Tuning a minibinder against a tetratricopeptide repeat protein

The target was a tetratricopeptide repeat protein, or possibly one domain of it, from a family built of stacked pairs of helices. The site of interest lay across several of those helices and their connecting loops, and it mixed aromatic, aliphatic, polar and positively charged side chains.

The target sequence: MDIFTTVEEKYLQAVEELNWGELPKAHQYFNELIAFDPEYARAYYHLGNFNHYHFKNYQSAGYYYKRCIEIDSDFPEVYEPYLKLVITLKMHKLVKQVATQALSVPGVCEANIYESLGLYAERQQDFKLAENYFKKAEMFNSIPDMQLVFKEHQNRVKSKINSTKTMIYDLLA

The starting design, a 64-residue helical minibinder: MSALELAEDLLARYPNNPQVHYIYESVKEMESSSGPDSEETDDDMRRVRRSIDELARKLEAQER

This is the structural model for those sequences.
Amino acid sequence: MDIFTTVEEKYLQAVEELNWGELPKAHQYFNELIAFDPEYARAYYHLGNFNHYHFKNYQSAGYYYKRCIEIDSDFPEVYEPYLKLVITLKMHKLVKQVATQALSVPGVCEANIYESLGLYAERQQDFKLAENYFKKAEMFNSIPDMQLVFKEHQNRVKSKINSTKTMIYDLLA
Amino acid sequence: MSALELAEDLLARYPNNPQVHYIYESVKEMESSSGPDSEETDDDMRRVRRSIDELARKLEAQER
């Protein structure tokens, strides 16, 4: 373990403000950190989150998340918020690219990635694809409380599939 | 001005800025993904244009 580094001390100050202090000060410290060390991936992840969830500056959020990935493509925490961002922006090609990369990174929560893809497919009214993604989310889930959530997603889209079949023709009655 | 027109103008003015390149490519991707059925809220597109304007103002201030 390093005894002391200027970069690590600046990071700890930023996280302290983020968790227990003032959000504007935390944001300032993360900006100072990347000015000092432009290759500190975790700072870009946090700046991405600030822009995504606090400032609603989605283009800046995307830039910071991409910088995080460029520096460390095995940074697992960045992929879920980046995927949610590009889904929000309806960037279909990038949704596929980010999800594919996320699923190849150790430490990424696959269940959450597949849930996001399922919700996106459902929004696009591709209910069969959504069902398949929600089944994968359940398959990769390791959290017992979430099992019901993924099952409810599946049931909801299965109902939508059946409603479509009933409207077109009723040969199974 | 459209979000793409704003991004194109910014890229022409700052062709070597990595953030400007990212914004241009992301706006281009958004427009290529927009079909007749992909109606975005005016709120989403307003946020995109605001992001471009904010970066433009930041870069202009840095020139002084």

All the structures and binding effects described here were computed, and none was measured. At the outset, the binder could not be placed on the target with any confidence. Each candidate was made from the best design so far and compared with it, and every mutation was in the binder.

The first candidate combined M30D in the binder's second helix with E54R in its third, and the pair was expected to hurt binding. One removed a hydrophobic side chain and the other reversed a charge. With no reliable placement before or after, neither could be singled out, and both were dropped.

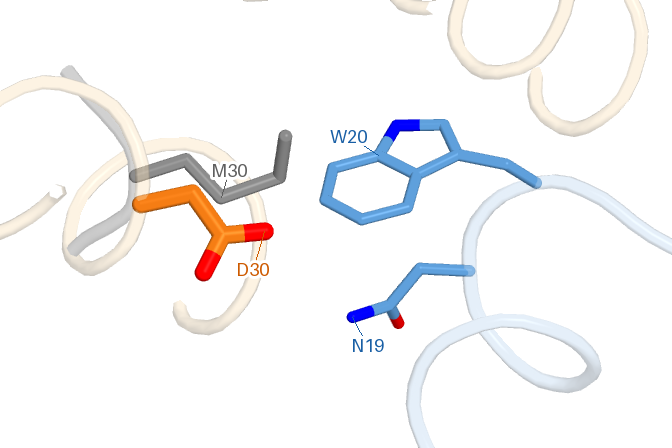
M30D near target Asn19 and Trp20, with the old binder laid onto the new pose; in the close-ups the old side chain is gray, the new one orange and the target's residues blue. Only one of the repeated predictions is pictured each time, with dashes for its possible hydrogen bonds; the discussion ignores those that don't recur across predictions.

S26A, in the second helix, was also predicted to hurt. Alanine generally suits a helix, but it lacks serine's hydroxyl and cannot make a side-chain hydrogen bond. The binder's position remained uncertain, so no particular contact explained the result.

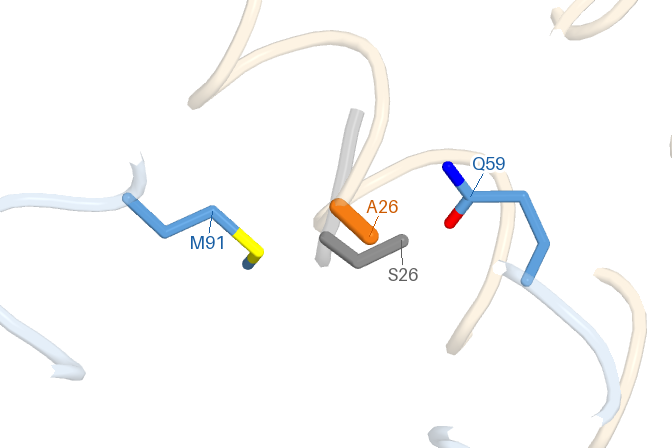
S26A beside target Gln59 and Met91.

Next came Y22H, one turn earlier in that helix, and the expected effect was harmful. Histidine kept an aromatic ring, though a smaller and more polar one. Neither version had a trustworthy interface from which to read a cause.

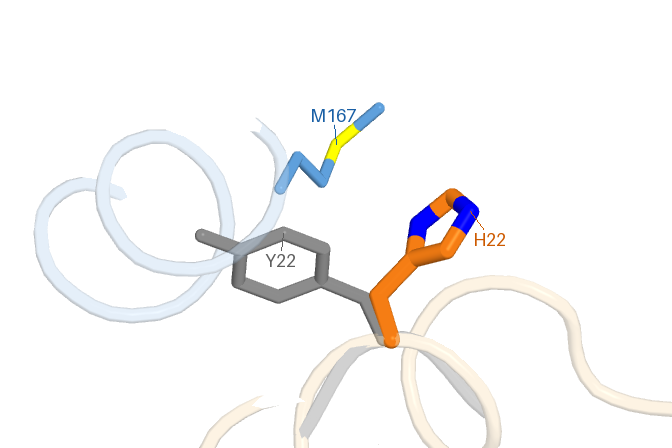
Y22H near target Met167, with the old binder laid onto the new pose.

P18L, near the beginning of the second helix, was expected to hurt as well. Proline is often comfortable in a helix's first turn, and leucine may have loosened that spot. This was only a guess, since the binder still had no settled place on the target.

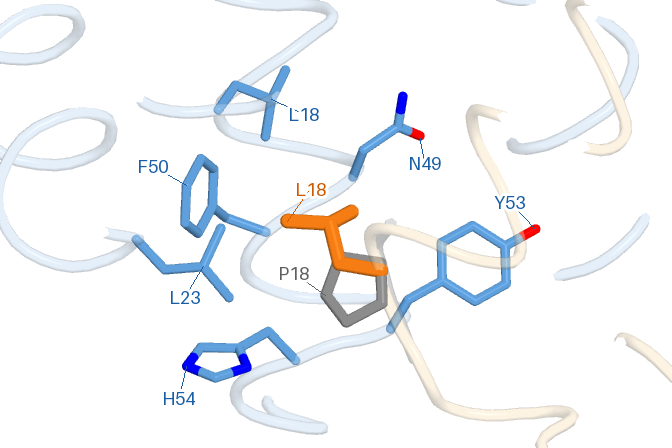
P18L among target Leu18, Leu23, Phe50 and Tyr53, with the old binder laid onto the new pose.

With Y22K, predicted binding again suffered. A flexible, positively charged chain replaced the ring without producing a credible complex, and the binder kept Tyr22.

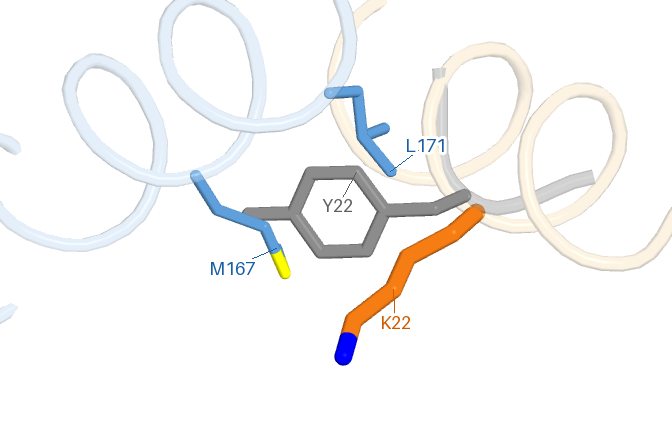
Y22K near target Met167 and Leu171, with the old binder laid onto the new pose.

E29P and V48I, in the second and third helices, were together expected to hurt. Proline in mid-helix breaks the backbone's hydrogen bonding, while isoleucine adds a little bulk to valine. Either could have mattered, and the uncertain placement offered no way to tell.

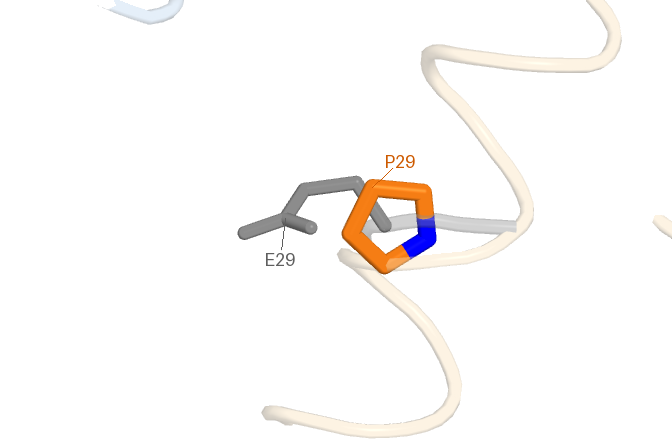
E29P, with the old binder laid onto the new pose and no target residue close enough to draw.

V48W was tried alone, and the prediction was that it would hurt. Putting the largest side chain into the third helix left the binder without a defined interface. The starting sequence remained the best design so far.

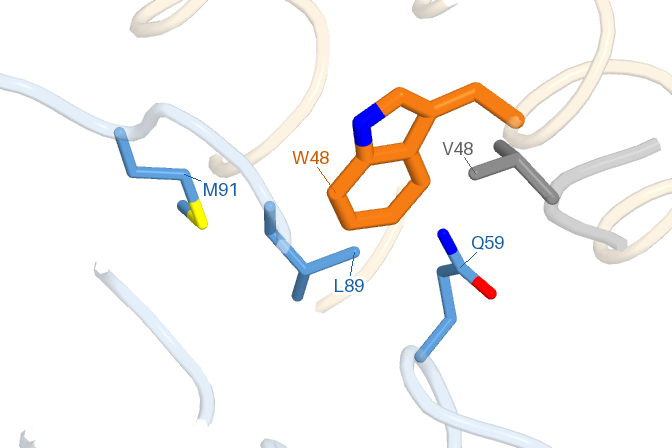
V48W beside target Gln59, Leu89 and Met91.

V48A was expected to help, and this candidate became the best design so far. The binder now took a confident position, in which its Ala48 only grazed target Gln59. So light a contact was unlikely to supply much attraction. More plausibly, the small side chain let the helices settle against the target, and alanine's greater preference for helices may have contributed too.

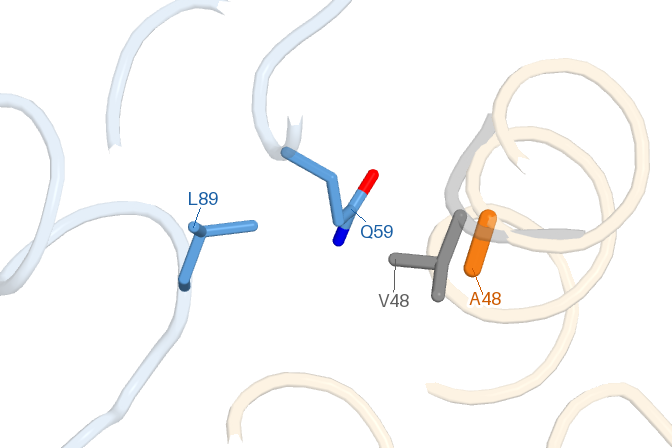
V48A beside target Gln59 and Leu89.

Pairing Y22E with the reversal A48V was predicted to hurt badly. The binder's Tyr22 had been lying against target Gly62, Tyr63 and Lys66 and hydrogen bonding to target Tyr82, while Ala48 brushed target Gln59. After the mutations, the placement became unreliable. Losing the ring and restoring valine were both plausible causes, and this candidate could not separate them.

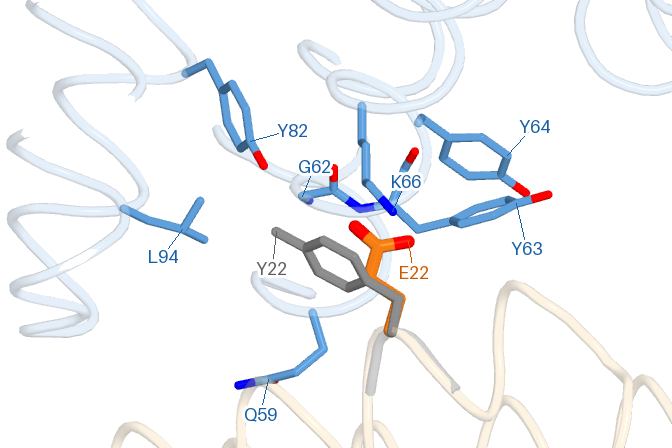
Y22E near target Gly62, Tyr63, Lys66 and Tyr82, with the variant laid onto the earlier design's pose.

A large loss in predicted binding followed E29A. In the second helix, the binder's Glu29 had rested on target Met91 and formed a hydrogen bond to the backbone of target Lys93. With alanine there, the complex was no longer well defined. A methyl group probably could not reach the methionine as well, and it offered no hydrogen-bonding partner.

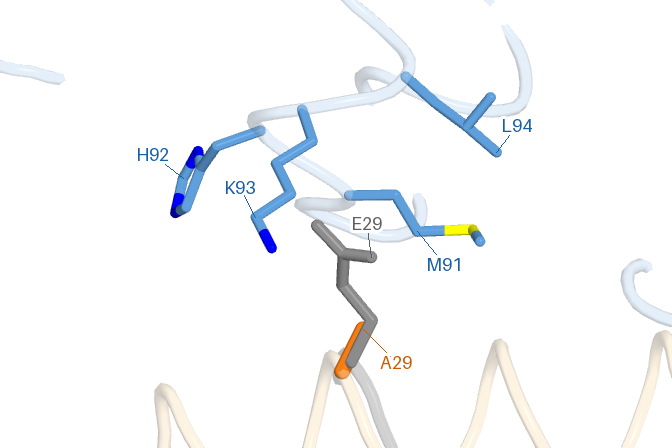
E29A near target Met91, His92 and Lys93, with the variant laid onto the earlier design's pose.

Y22F came together with G35D, in the loop between the second and third helices, and the combination was expected to help. The binder's Phe22 gave up tyrosine's hydrogen bond to target Tyr82, kept its contacts with target Gly62, Tyr63 and Lys66, and also met target Gln59 and Met91. Position 35 had no lasting contact with the target as either residue. The ring may have seated better without its hydroxyl, but the loop could also have played a part, so the credit stayed with the pair. Both mutations were carried forward.

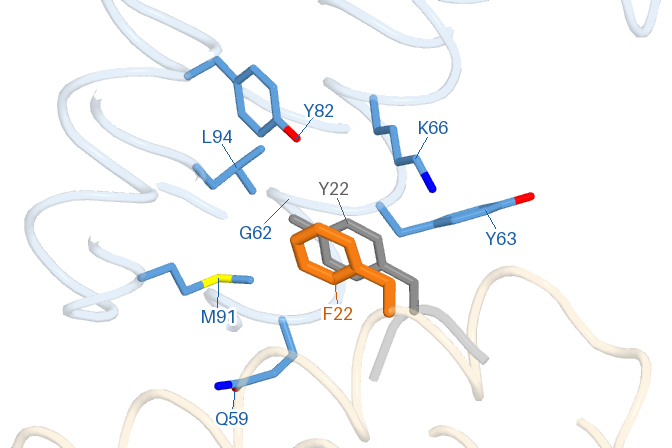
Y22F among target Gln59, Gly62, Tyr63, Lys66, Tyr82 and Met91.

S33D, at the end of the second helix, was expected to hurt a great deal. The binder's Ser33 had hydrogen bonded to the backbone of target Lys90 and touched target His92. Aspartate touched both residues but made its hydrogen bond to His92 instead. Elsewhere, binder Phe22 gained contact with target Leu89, and binder Glu40 lost its salt bridge to target Lys90. A serine hydroxyl can donate a hydrogen bond to a backbone carbonyl, which a charged aspartate cannot, and the new charge may have displaced Glu40. Serine stayed.

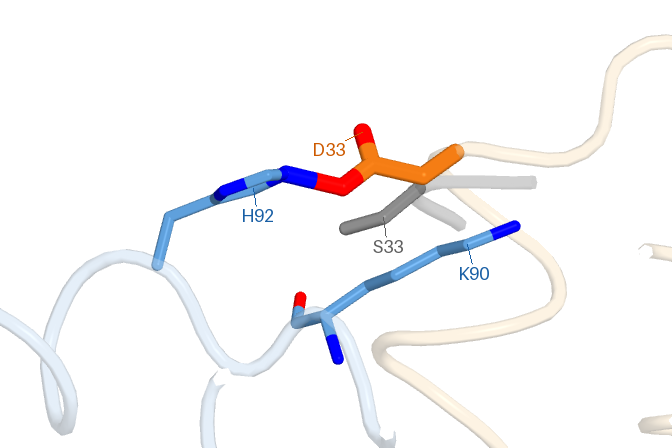
S33D beside target Lys90 and His92.

For D44L, in the third helix, the expected effect was helpful. The binder's Asp44 had formed a salt bridge with target Lys90, whereas leucine lay against target Tyr58, and binder Ser33 gained packing against Lys90. Covering an aromatic surface was apparently worth more than the ion pair, perhaps because binder Glu40 already supplied that lysine with a negative partner. This became the best design so far.

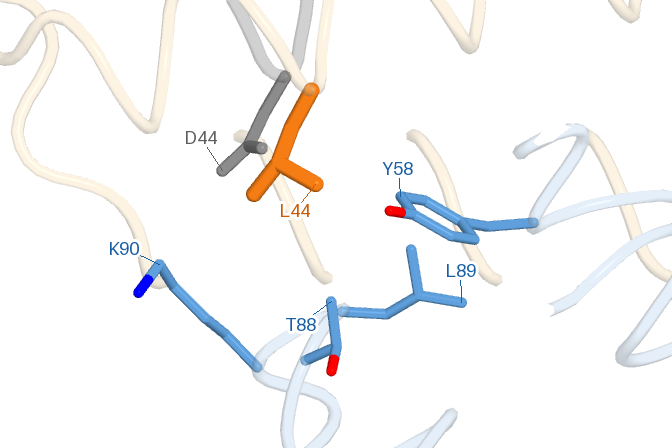
D44L beside target Tyr58, Thr88, Leu89 and Lys90.

R50G was expected to make little difference. Position 50 of the binder's third helix had no persistent contact with the target before or after, which fitted the neutral result, even though glycine tends to weaken helices. With nothing gained, the arginine was kept.

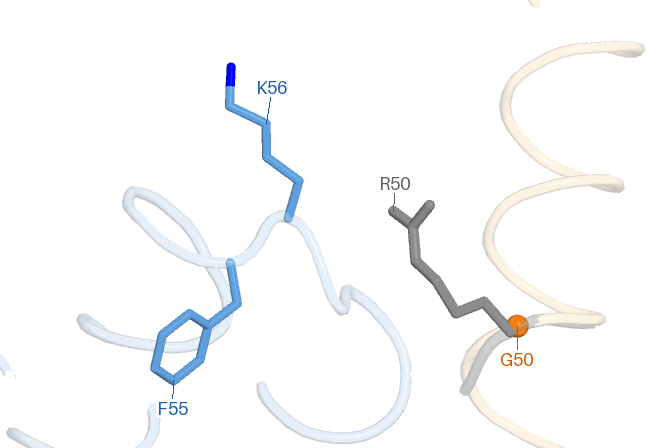
R50G near target Phe55 and Lys56.

A48Y brought a steep predicted drop in binding. Where the binder's alanine had just reached target Gln59, tyrosine left the whole placement in doubt. Together with the earlier results for valine and tryptophan, this suggested that the position had room for only a small side chain.

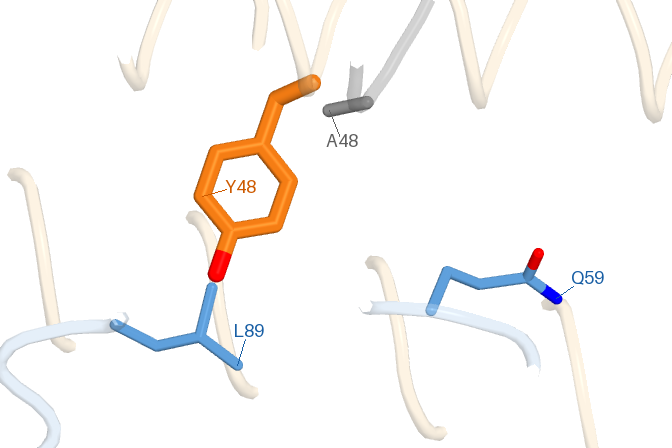
A48Y beside target Gln59 and Leu89.

The charge reversal E29K was expected to hurt severely. In the best design so far, binder Glu29 lay against target Met91, and with lysine no dependable complex emerged. Lysine had the length that alanine lacked, so reach alone seemed insufficient. The acidic group probably mattered too, on a stretch of the target that carried Lys90 and Lys93.

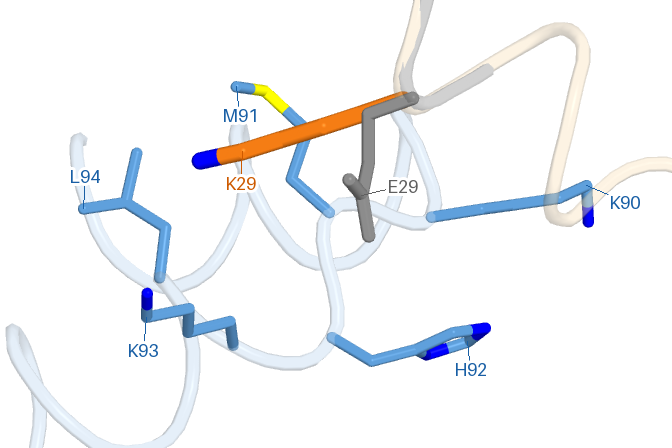
E29K near target Lys90, Met91 and Lys93, with the variant laid onto the earlier design's pose.

Swapping leucine for its isomer, L44I, was predicted to hurt. The binder's side chain exchanged its contact with target Tyr58 for one with target Leu89, and binder Glu29 regained a hydrogen bond to the backbone of target Lys93. Isoleucine branches closer to the backbone and may have been the wrong shape to cover the tyrosine. Hydrophobicity alone did not seem to be enough, and leucine remained.

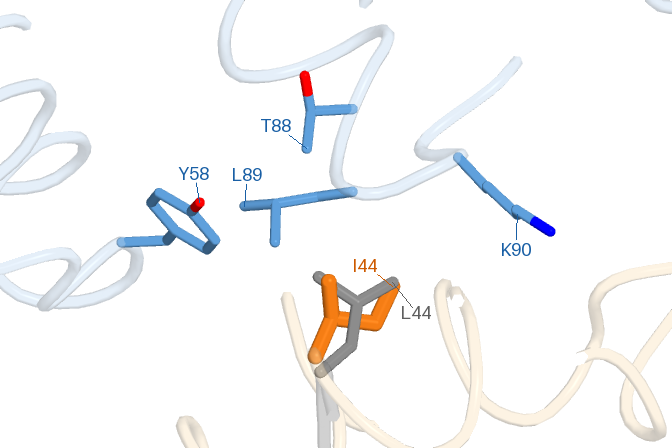
L44I beside target Tyr58, Thr88, Leu89 and Lys90.

M30Y, in the second helix, was expected to do considerable harm. The binder's Met30 had fitted against target Leu89, which tyrosine only skimmed. Binder Ser33 also lost its packing against target Lys90, although binder Glu40 gained some. A flexible methionine could probably mold itself to the leucine in a way that a rigid ring could not.

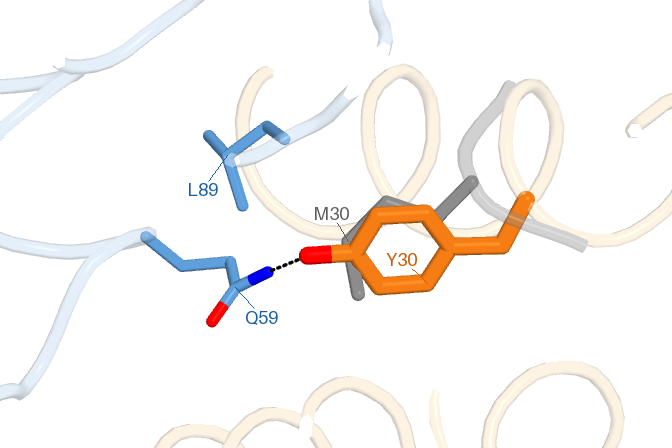
M30Y beside target Gln59 and Leu89.

F22P, too, was predicted to hurt greatly. The binder's phenylalanine had covered target Gln59, Gly62, Tyr63 and Lys66, and with proline the binder could no longer be placed reliably. The mutation removed a broad, flat surface and probably bent the helix carrying much of the interface. It was not kept.

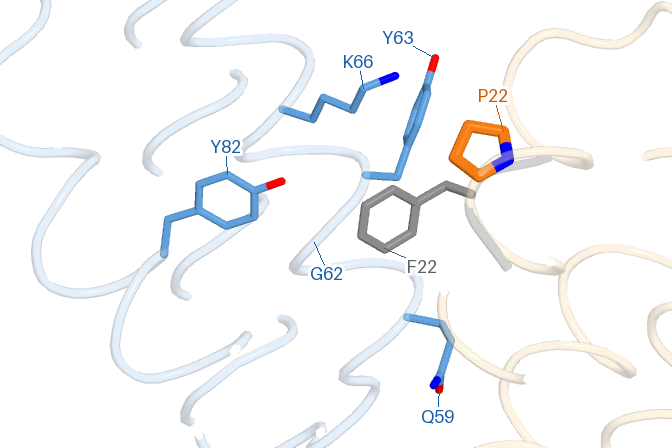
F22P near target Gln59, Gly62, Tyr63 and Lys66, with the variant laid onto the earlier design's pose.

The best design overall was the one reached with D44L, which also carried V48A, Y22F and G35D. It was predicted to bind far better than the starting design, and its modelled interface was confident.

The final sequence: MSALELAEDLLARYPNNPQVHFIYESVKEMESSSDPDSEETDDLMRRARRSIDELARKLEAQER

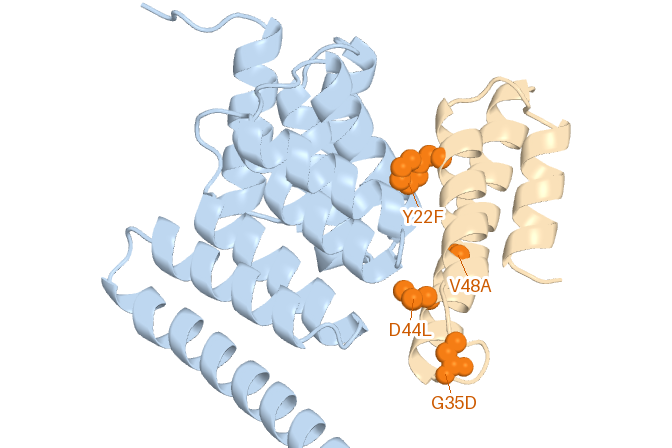
The whole final complex, with the target in pale blue, the binder in pale orange and the side chains that differ from the start as orange spheres.

For this target, the predictions favored a binder that presented its second and third helices to the site. On the second helix, they favored a large aromatic ring at position 22, over target Gly62 and against Gln59, Tyr63 and Lys66, with phenylalanine the best choice seen, though only tested alongside G35D. They also favored glutamate at 29 against target Met91, flexible methionine at 30 against target Leu89, and a small hydroxyl at 33 for the backbone of target Lys90. On the third helix, they favored leucine at 44 against target Tyr58, and alanine at 48, where leaving room seemed to matter most.

Other modelled contacts were less thoroughly tested. Binder Gln19 met target Tyr63, Ile23 met target Gln59, and Ser26 hydrogen bonded to that glutamine while touching target Met91. Binder Ser34 lay against target Lys90, and Glu40 formed salt bridges with target Lys90 and Arg123. Binder Arg47 rested on target Lys56 and Tyr58, while Ser51 and Glu54 hydrogen bonded to target Asn57.

The predictions argued against bulk at binder position 48, proline at 22, alanine or lysine at 29, tyrosine at 30, and aspartate at 33 or 44, with isoleucine also a poorer choice at 44. Although the site was rich in lysines, acidic side chains were favored only in particular places, and elsewhere a close fit appeared to count for more.